# Substitutions in a minibinder against a Desulfovibrionaceae response regulator receiver protein

The starting design was a helical minibinder of 92 residues, modelled with its first and third helices against a response regulator receiver protein from Desulfovibrionaceae.

Target sequence: MSKRILVVDCNTEERRSLCDVLSANGYQVTVTACTREGLDVIRTQKPDLVALEMDMPSPGGTIFYARMRRDPELRHTPVVVVSSVGPRPAALRKGVPVVQRPAATGVLLDTVSRAMAV

Starting design: SEAEENRRIERELYRDFFDFLDALIDYLLDKNSPALRRDVIRYARKLRRQLREARRKLRDDPELTEEVENVLDEAKKVLRQNGASYLEEYLN

Modelled complex:
């Protein structure tokens, strides 16, 4: 059964590129451009993993991540941060994987696979 | 031991950071509420105290030093990004 990934990223090119790579590798991918809508998508789609860009317009990726953690139904959903800016340690508790763009496809796929295996 | 105390401080720092974010999320949904404003200020002050304690204990842990500054920077960034920069003073 295919694993489902939600991509949350306001950048159109980044969102498309990530969707293309993940879909080509057997994942069912849903995308959203907006952190406000992303939580509703999680509740509806119930993805196996969220690929999250932290550097987004208000309310931003950190608020999105915090809202996931406060919700008992969502806080156990694995998150991988995929970002064109450097790591943001405060937004990334130990144990939240980070893939910094540009990244080799293999690095992205390995990181996503490992995050879902736990 | 010193390692156990550093792990406790790290856990408390992230607890206080996310408690601050929770209070901020509620405040941003209703900025006219005096109670919610008082709550976010209270949690900002609590986070500030934890940041100061963590700084004091950091001389032997460069990784923890970096984490403290990144938490402070992120808290301020989130405030600025969401039209709440006037709350930054409670983190200083």
């Amino acid at each position: 059964m295919s694993k489902r990934i939600l991509v949350v990223d306001c950048n159109t090119e980044e969102r498309r590129s990530l969707c293309d790579v993940l879909s080509a590798n057997g994942y069912q991918v849903t995308v959203t451009a907006c952190t406000r809508e992303g939580l509703d998508v999680i509740r509806t789609q119930k993805p196996d993993l969220v690929a999250l860009e932290m550097d987004m317009p208000s309310p931003g990726g950190t608020i999105f991540y915090a809202r996931m953690r406060r919700d008992p139904e969502l806080r156990h959903t694995p998150v991988v941060v995929v970002s064109s800016v450097g790591p943001r340690p405060a937004a990334l508790r130990k144990g939240v994987p980070v893939v910094q763009r540009p990244a080799a496809t293999g690095v992205l796929l390995d990181t996503v696979s490992r995050a879902m295996a736990v | 031991s010193e390692a156990e105390e550093n792990r406790r401080i790290e856990r408390e720092l992230y607890r206080d950071f996310f408690d601050f974010l929770d209070a901020l999320i509620d405040y941003l949904l209703d900025k006219n509420s005096p109670a919610l404003r008082r709550d976010v200020i209270r949690y900002a002050r609590k986070l500030r105290r934890q940041l100061r304690e963590a700084r004091r204990k950091l001389r032997d842990d460069p990784e923890l030093t970096e984490e403290v500054e990144n938490v402070l920077d992120e808290a301020k960034k989130v405030l600025r990004q969401n039209g709440a920069s006037y709350l930054e003073e409670y983190l200083n």

All structures and binding changes here were computed predictions, and none was measured.

On binder helix 1, Phe18, Leu21 and Ile25 lay along the target helix spanning Thr62 to Arg70, and Asp26 formed a salt bridge with target Arg70. Binder Tyr14 and Phe17 reached target Arg93 and Ala90, respectively. Helix 3 set Glu74 and Val78 against the start of the same target helix, with Asn70 and Val71 on the target loop around Pro89, and Gln81 and Asn82 on the loop from Met56 to Gly60.

Each variant carried one binder substitution and was compared with the template, the best design up to that point. The starting design was the first template.

## Gln81Trp

The bottom line on Gln81Trp was far poorer predicted binding. On binder helix 3, Gln81 had hydrogen-bonded to the backbone of target Met56. The variant could not be placed reliably, so its contacts were unknown, but a bulky indole may have been unable to reproduce that bond. The template was kept.

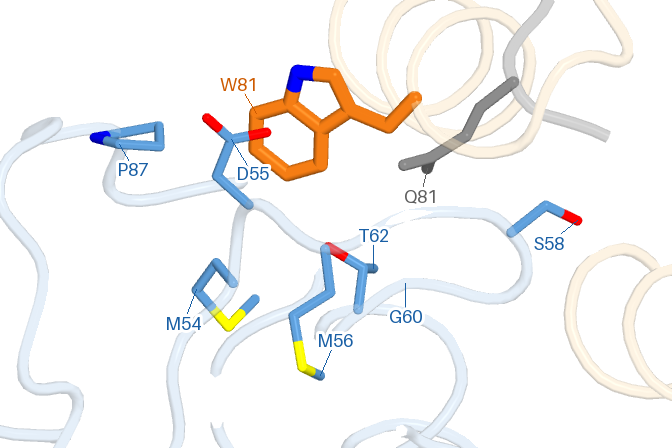
Gln81Trp, with the old side chain in gray, the new one in orange and target residues in blue, including Met56, Ser58 and Gly60. Dashes in these pictures mark polar contacts in a single prediction; the text goes by what most predictions agree on, which may be fewer bonds.

## Lys77Gly

Between Lys77Gly and the template, a large predicted advantage went to the template. Binder Lys77 had sat near the like charge of target Arg88, yet removing it left no dependable binding geometry. Glycine may have destabilized helix 3 enough to outweigh any relief from repulsion.

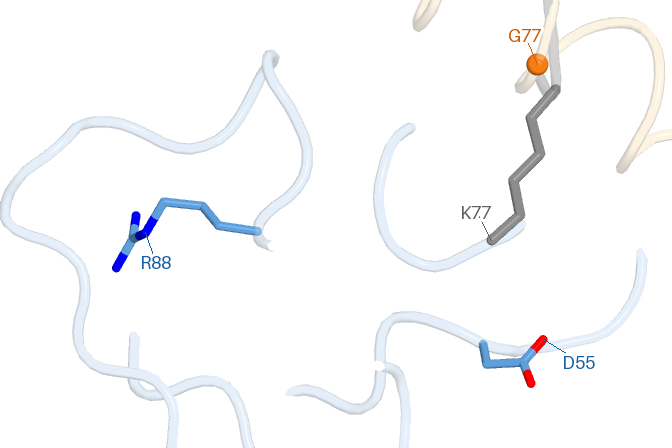
Lys77Gly beside target Asp55 and Arg88.

## Asn70Trp

With Asn70Trp in place, the target was predicted to be engaged far worse than by the template. Asn70, on binder helix 3, had rested on target Pro89. The variant's position was uncertain, and tryptophan was possibly too large to fit against this loop.

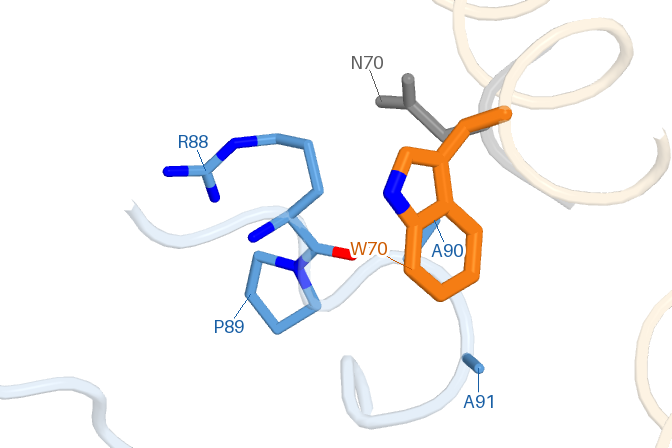
Asn70Trp with target Arg88, Pro89, Ala90 and Ala91.

## Asn82Phe

The binder bearing Asn82Phe was predicted to engage the target far less tightly than the template did. Asn82 of helix 3 had hydrogen-bonded to target Ser58 and the Pro59 backbone while lying against that proline. A phenyl ring can make neither bond, which may explain why no convincing complex emerged.

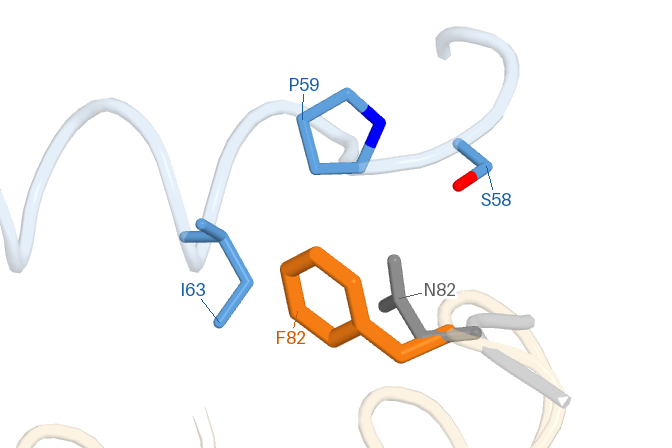
Asn82Phe laid onto the earlier design's pose, near target Ser58, Pro59 and Ile63.

## Phe17Asp

For Phe17Asp, the computed verdict was much poorer binding. The ring of Phe17, on binder helix 1, had covered target Ala90. The variant found no reliable placement, plausibly because a carboxylate is costly to bury against a methyl group and replaces little of the ring's surface.

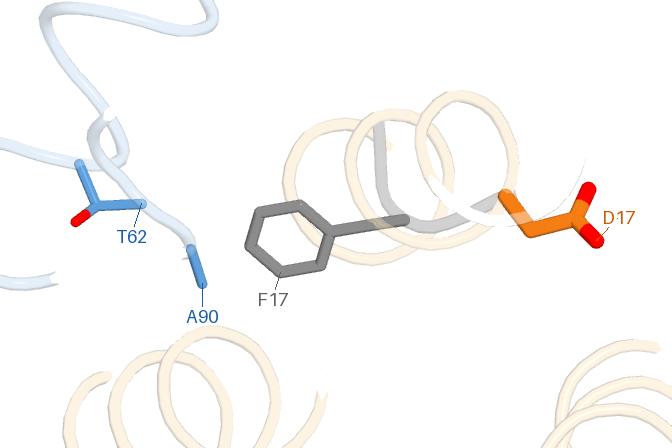
Phe17Asp superimposed on the earlier design's pose, with target Thr62 and Ala90.

## Gln81Phe

Against Gln81Phe, the template held a wide advantage in predicted binding. Like tryptophan, phenylalanine displaced the amide at the position bonded to the target Met56 backbone, and the docking became uncertain. The smaller ring brought no rescue, suggesting that lost polar contact mattered here.

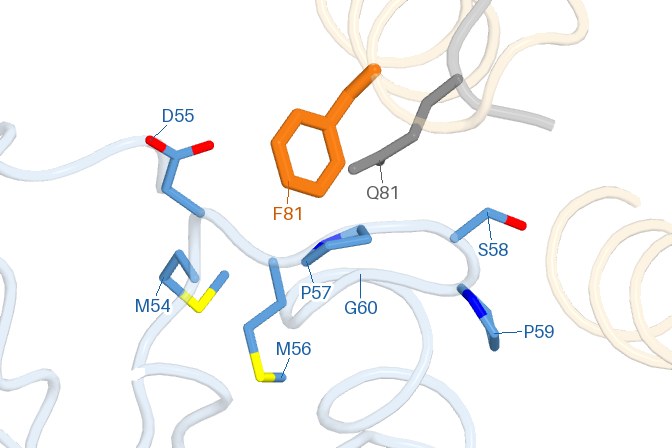
Gln81Phe beside the target stretch from Met54 to Gly60.

## Asn82Met

With Asn82Met in place, modelled engagement of the target was far worse than with the template. Methionine is more flexible than phenylalanine, but it too gave no trustworthy arrangement. Both results were consistent with a need for the asparagine's hydrogen bonds to target Ser58 and Pro59.

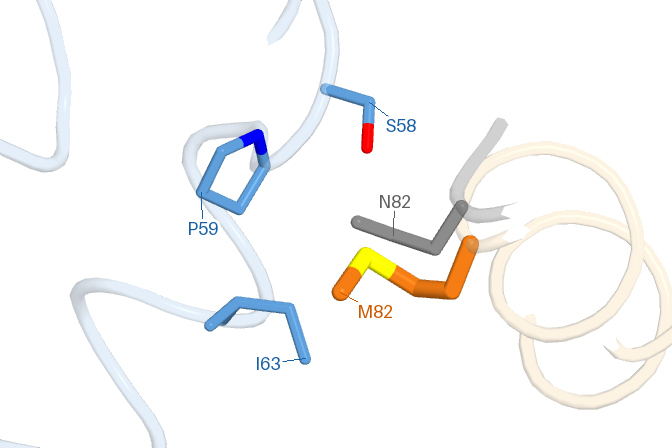
Asn82Met laid onto the earlier design's pose, beside target Ser58, Pro59 and Ile63.

## Glu10Gln

The binder bearing Glu10Gln was expected to engage the target about as tightly as the template did. On helix 1, glutamate and glutamine alike only grazed target Lys94. A charge at this fringe apparently contributed little, and the substitution was not carried forward.

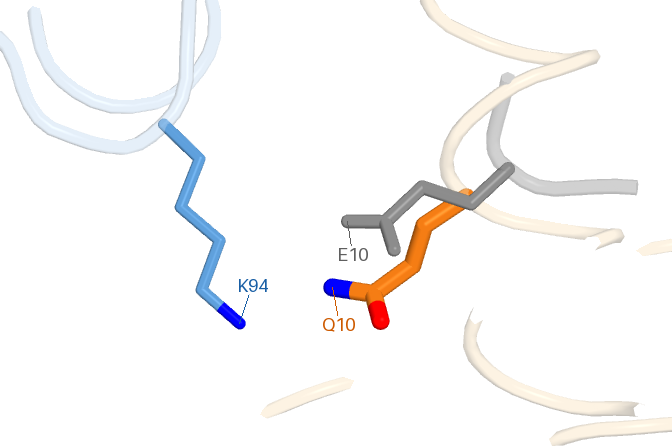
Glu10Gln near target Lys94.

## Asp26Gln

Asp26Gln came down to far poorer predicted binding. Binder Asp26 lost its salt bridge with target Arg70, and glutamine made no lasting contact in its place. Elsewhere, binder Phe18 came off target Arg69, while binder Asn82 gained packing against target Ser58. Unlike the charge at position 10, this one had a close partner, which probably made it costly to neutralize.

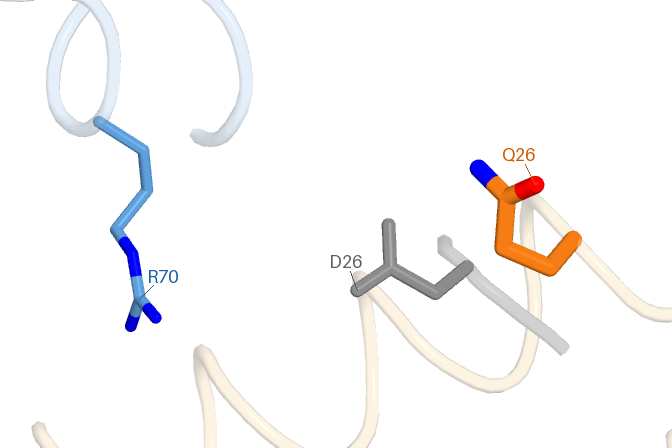
Asp26Gln opposite target Arg70.

## Val78Ala

The comparison of Val78Ala with the template strongly favored the template in computed binding. Val78, on binder helix 3, had nestled against target Thr62 and Ile63. The variant's docking was unresolved, but trimming two methyl groups likely left this hydrophobic contact underfilled.

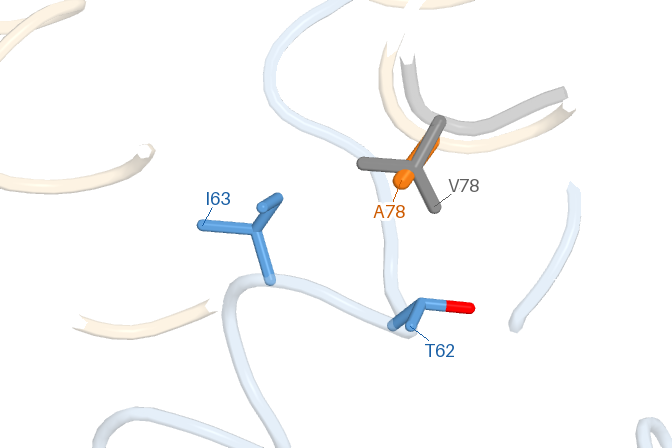
Val78Ala with target Thr62 and Ile63.

## Glu74Leu

With Glu74Leu, predicted engagement fell far below that of the template. Glu74 of binder helix 3 had both leaned on target Thr62 and hydrogen-bonded to it. Leucine could offer only the nonpolar part of that interaction, a possible reason why the variant lacked a credible placement.

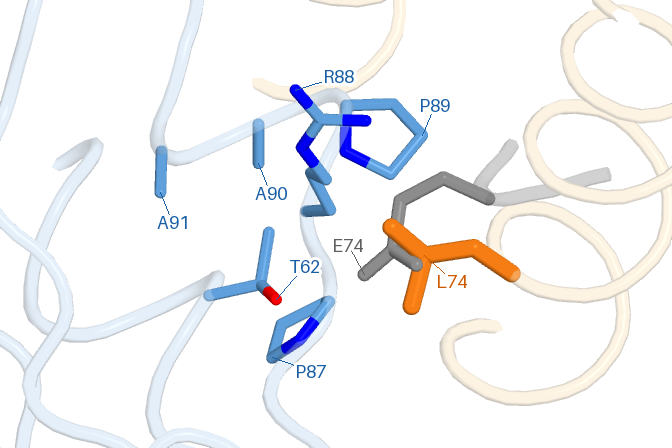
Glu74Leu with target Thr62 and the loop from Pro87 to Ala91.

## Gln81His

The binder bearing Gln81His was modelled as holding the target far less tightly than the template did. Histidine can form hydrogen bonds, yet the complex was as uncertain as with the other two rings. Polarity alone therefore seemed insufficient, and reaching the target Met56 backbone may have required glutamine's length and flexibility.

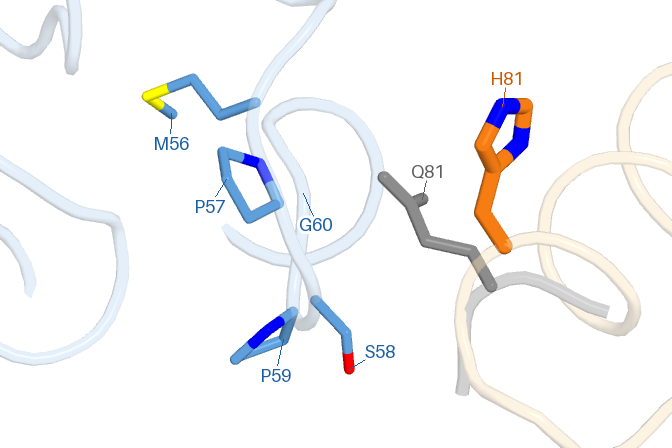
Gln81His beside the target loop from Met56 to Gly60.

## Arg15Tyr

The upshot of Arg15Tyr was much poorer predicted binding. Arg15, on binder helix 1, had no persistent contact with the target, and the variant could not be positioned with confidence. The contacts did not explain this result.

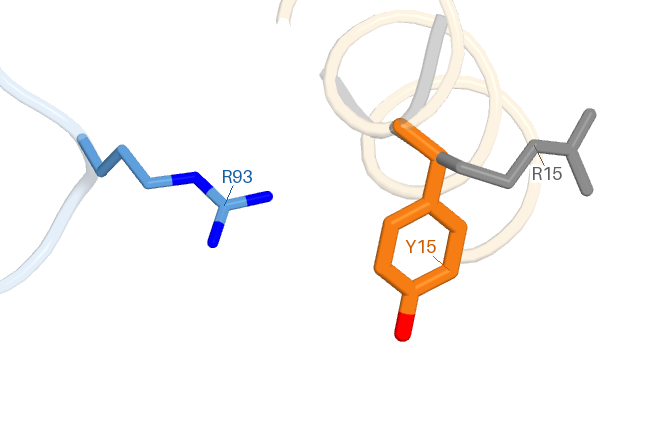
Arg15Tyr overlaid on the earlier design's pose, with target Arg93.

## Leu29Asp

Between Leu29Asp and the template, a large predicted advantage went to the variant. Leu29, on binder helix 1, had made no regular contact, whereas aspartate formed a salt bridge with target Arg67. About one helical turn away, binder Asp26 still paired with target Arg70. Matching acids to arginines on successive turns probably helped hold the two helices in register. This variant replaced the starting design as the template.

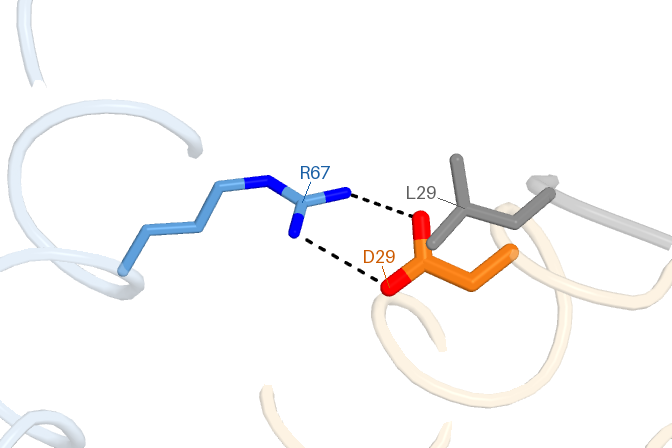
Leu29Asp opposite target Arg67.

## Pro34Lys

With Pro34Lys added, the target was predicted to be engaged about as well as by the template. Neither proline nor lysine at this site on binder helix 2 made sustained contact, which likely explained the indifference to such different side chains. Proline was retained.

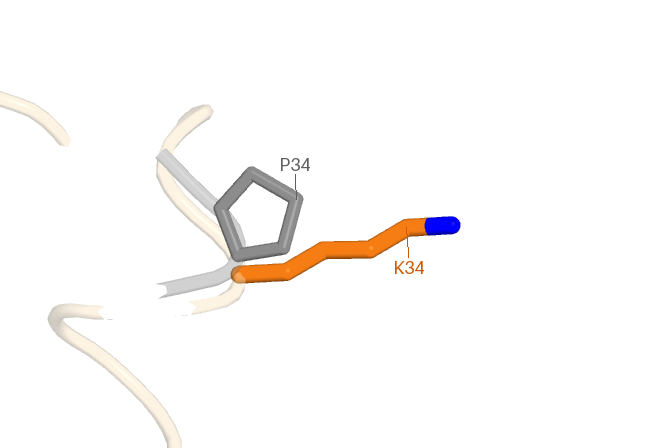
Pro34Lys, with no target residue close enough to be drawn.

## Phe18Tyr

The binder bearing Phe18Tyr was computed to engage the target about as tightly as the template did. In the Leu29Asp template, binder Phe18 lay against target Tyr65 and Leu92. Tyrosine kept the Tyr65 contact, exchanged Leu92 for Arg93 and hydrogen-bonded to the target Ala91 backbone. That bond may only have repaid the cost of taking the hydroxyl out of water. Phenylalanine stayed.

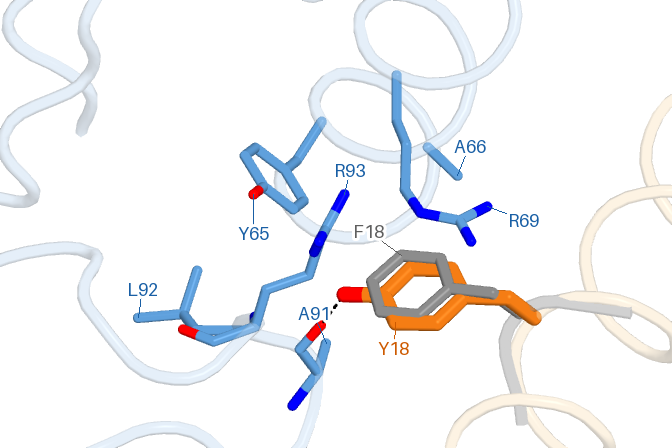
Phe18Tyr among target residues including Tyr65, Ala91, Leu92 and Arg93.

## Asp26Tyr

The bottom line on Asp26Tyr was far poorer modelled binding. Tyrosine lay against target Arg70, but the salt bridge was gone. Together with Asp26Gln, this suggested that the binder needed a negative charge here, for which neither an amide nor aromatic packing could compensate.

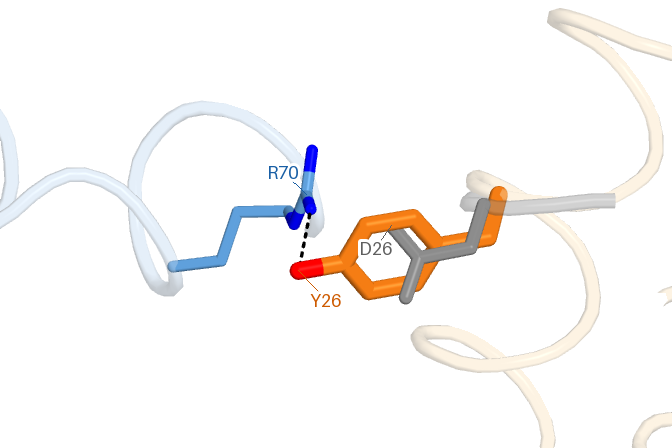
Asp26Tyr beside target Arg70.

## Phe17Tyr

Set against the template, Phe17Tyr took the advantage in predicted binding. In that template, binder Phe17 only brushed target Thr62 and Ala91, whereas tyrosine settled against target Ala90 and Ala91.

Other contacts shifted too. Binder Asp22 moved its salt bridge from target Arg70 to Arg69, and binder Asn70 gained packing against target Pro87 and a hydrogen bond to the Arg88 backbone. Binder Phe18 left target Tyr65, and binder Glu74 lost its hydrogen bond to target Thr62. The benefit may thus have come from a closer overall fit to the loop, since no hydrogen bond was seen from the new hydroxyl to the target. This variant became the template.

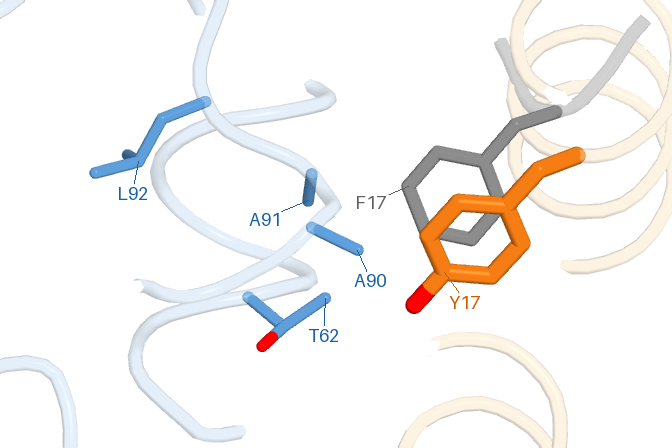
Phe17Tyr with target Thr62, Ala90, Ala91 and Leu92.

## Tyr14Phe

With Tyr14Phe in place, the target was predicted to be engaged worse than by the template. Both rings at this helix 1 position rested on target Ala90, so the local contact did not explain the decline. Farther off, binder Asp22 switched its salt bridge from target Arg69 back to Arg70 and lost its backbone hydrogen bond to Arg70. Binder Asn70 also lost its bond to the target Arg88 backbone. Removing the hydroxyl may have altered how the binder sat, and Tyr14 was kept.

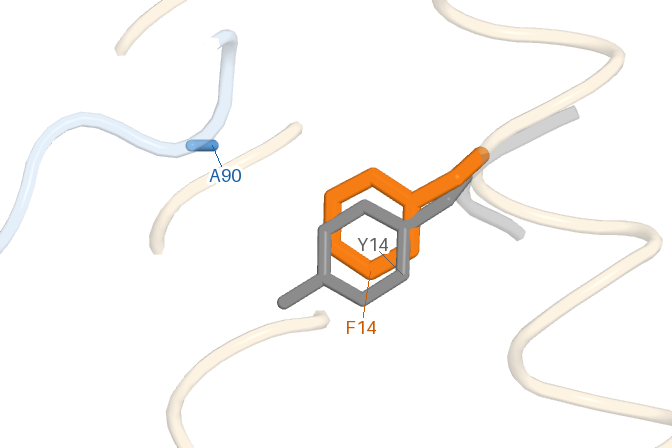
Tyr14Phe next to target Ala90.

## Phe17Tyr/Leu29Asp

The highest-ranked design in the series was Phe17Tyr/Leu29Asp. Its predicted binding was far better than that of the starting design, and its interface was modelled with confidence.

Final design: SEAEENRRIERELYRDYFDFLDALIDYLDDKNSPALRRDVIRYARKLRRQLREARRKLRDDPELTEEVENVLDEAKKVLRQNGASYLEEYLN

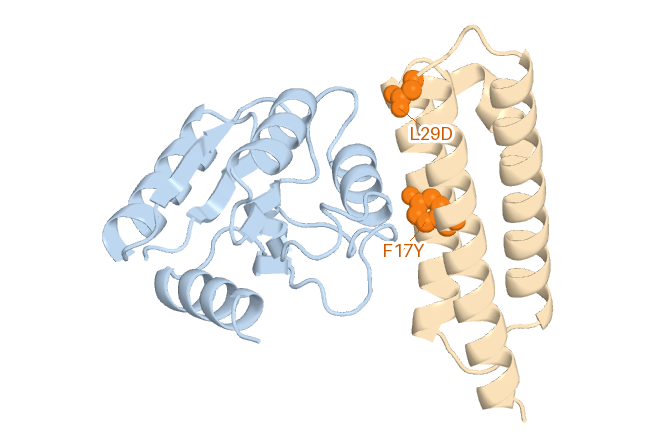
The whole final complex, with the target in pale blue, the binder in pale orange and the Phe17Tyr/Leu29Asp side chains as orange spheres.

## What this target wants from a binder

The predictions favored a row of acids on binder helix 1 facing the arginines of the target helix: Asp22 with Arg69, Asp26 with Arg70 and Asp29 with Arg67. Positions 26 and 29 were tested directly, while the case for position 22 rested on contacts alone. Beside these charges lay a hydrophobic core, with binder Leu21, Ile25 and Val78 covering target Thr62, Ile63 and Ala66.

At the target loop around Ala90, the models favored aromatic binder residues, with tyrosine preferred to phenylalanine at positions 14 and 17 and either ring accepted at 18. On helix 3 they favored polar side chains able to bond to exposed loop backbone. In the final complex, binder Asn70 bonded to target Arg88, Glu74 to Ala90 and Ala91, Gln81 to Met56 and Asn82 to Pro59.

The predictions argued against putting rings or nonpolar side chains at those polar positions, neutralizing Asp26, shrinking Val78 or placing an acid at position 17. Glycine at 77 and tyrosine at 15 were also disfavored, although neither replaced a favorable contact. Most of these penalties were seen only in the starting design and came without a reliable structure, so their causes remained inferences. Binder positions 10 and 34 tolerated the substitutions tried, with no predicted gain.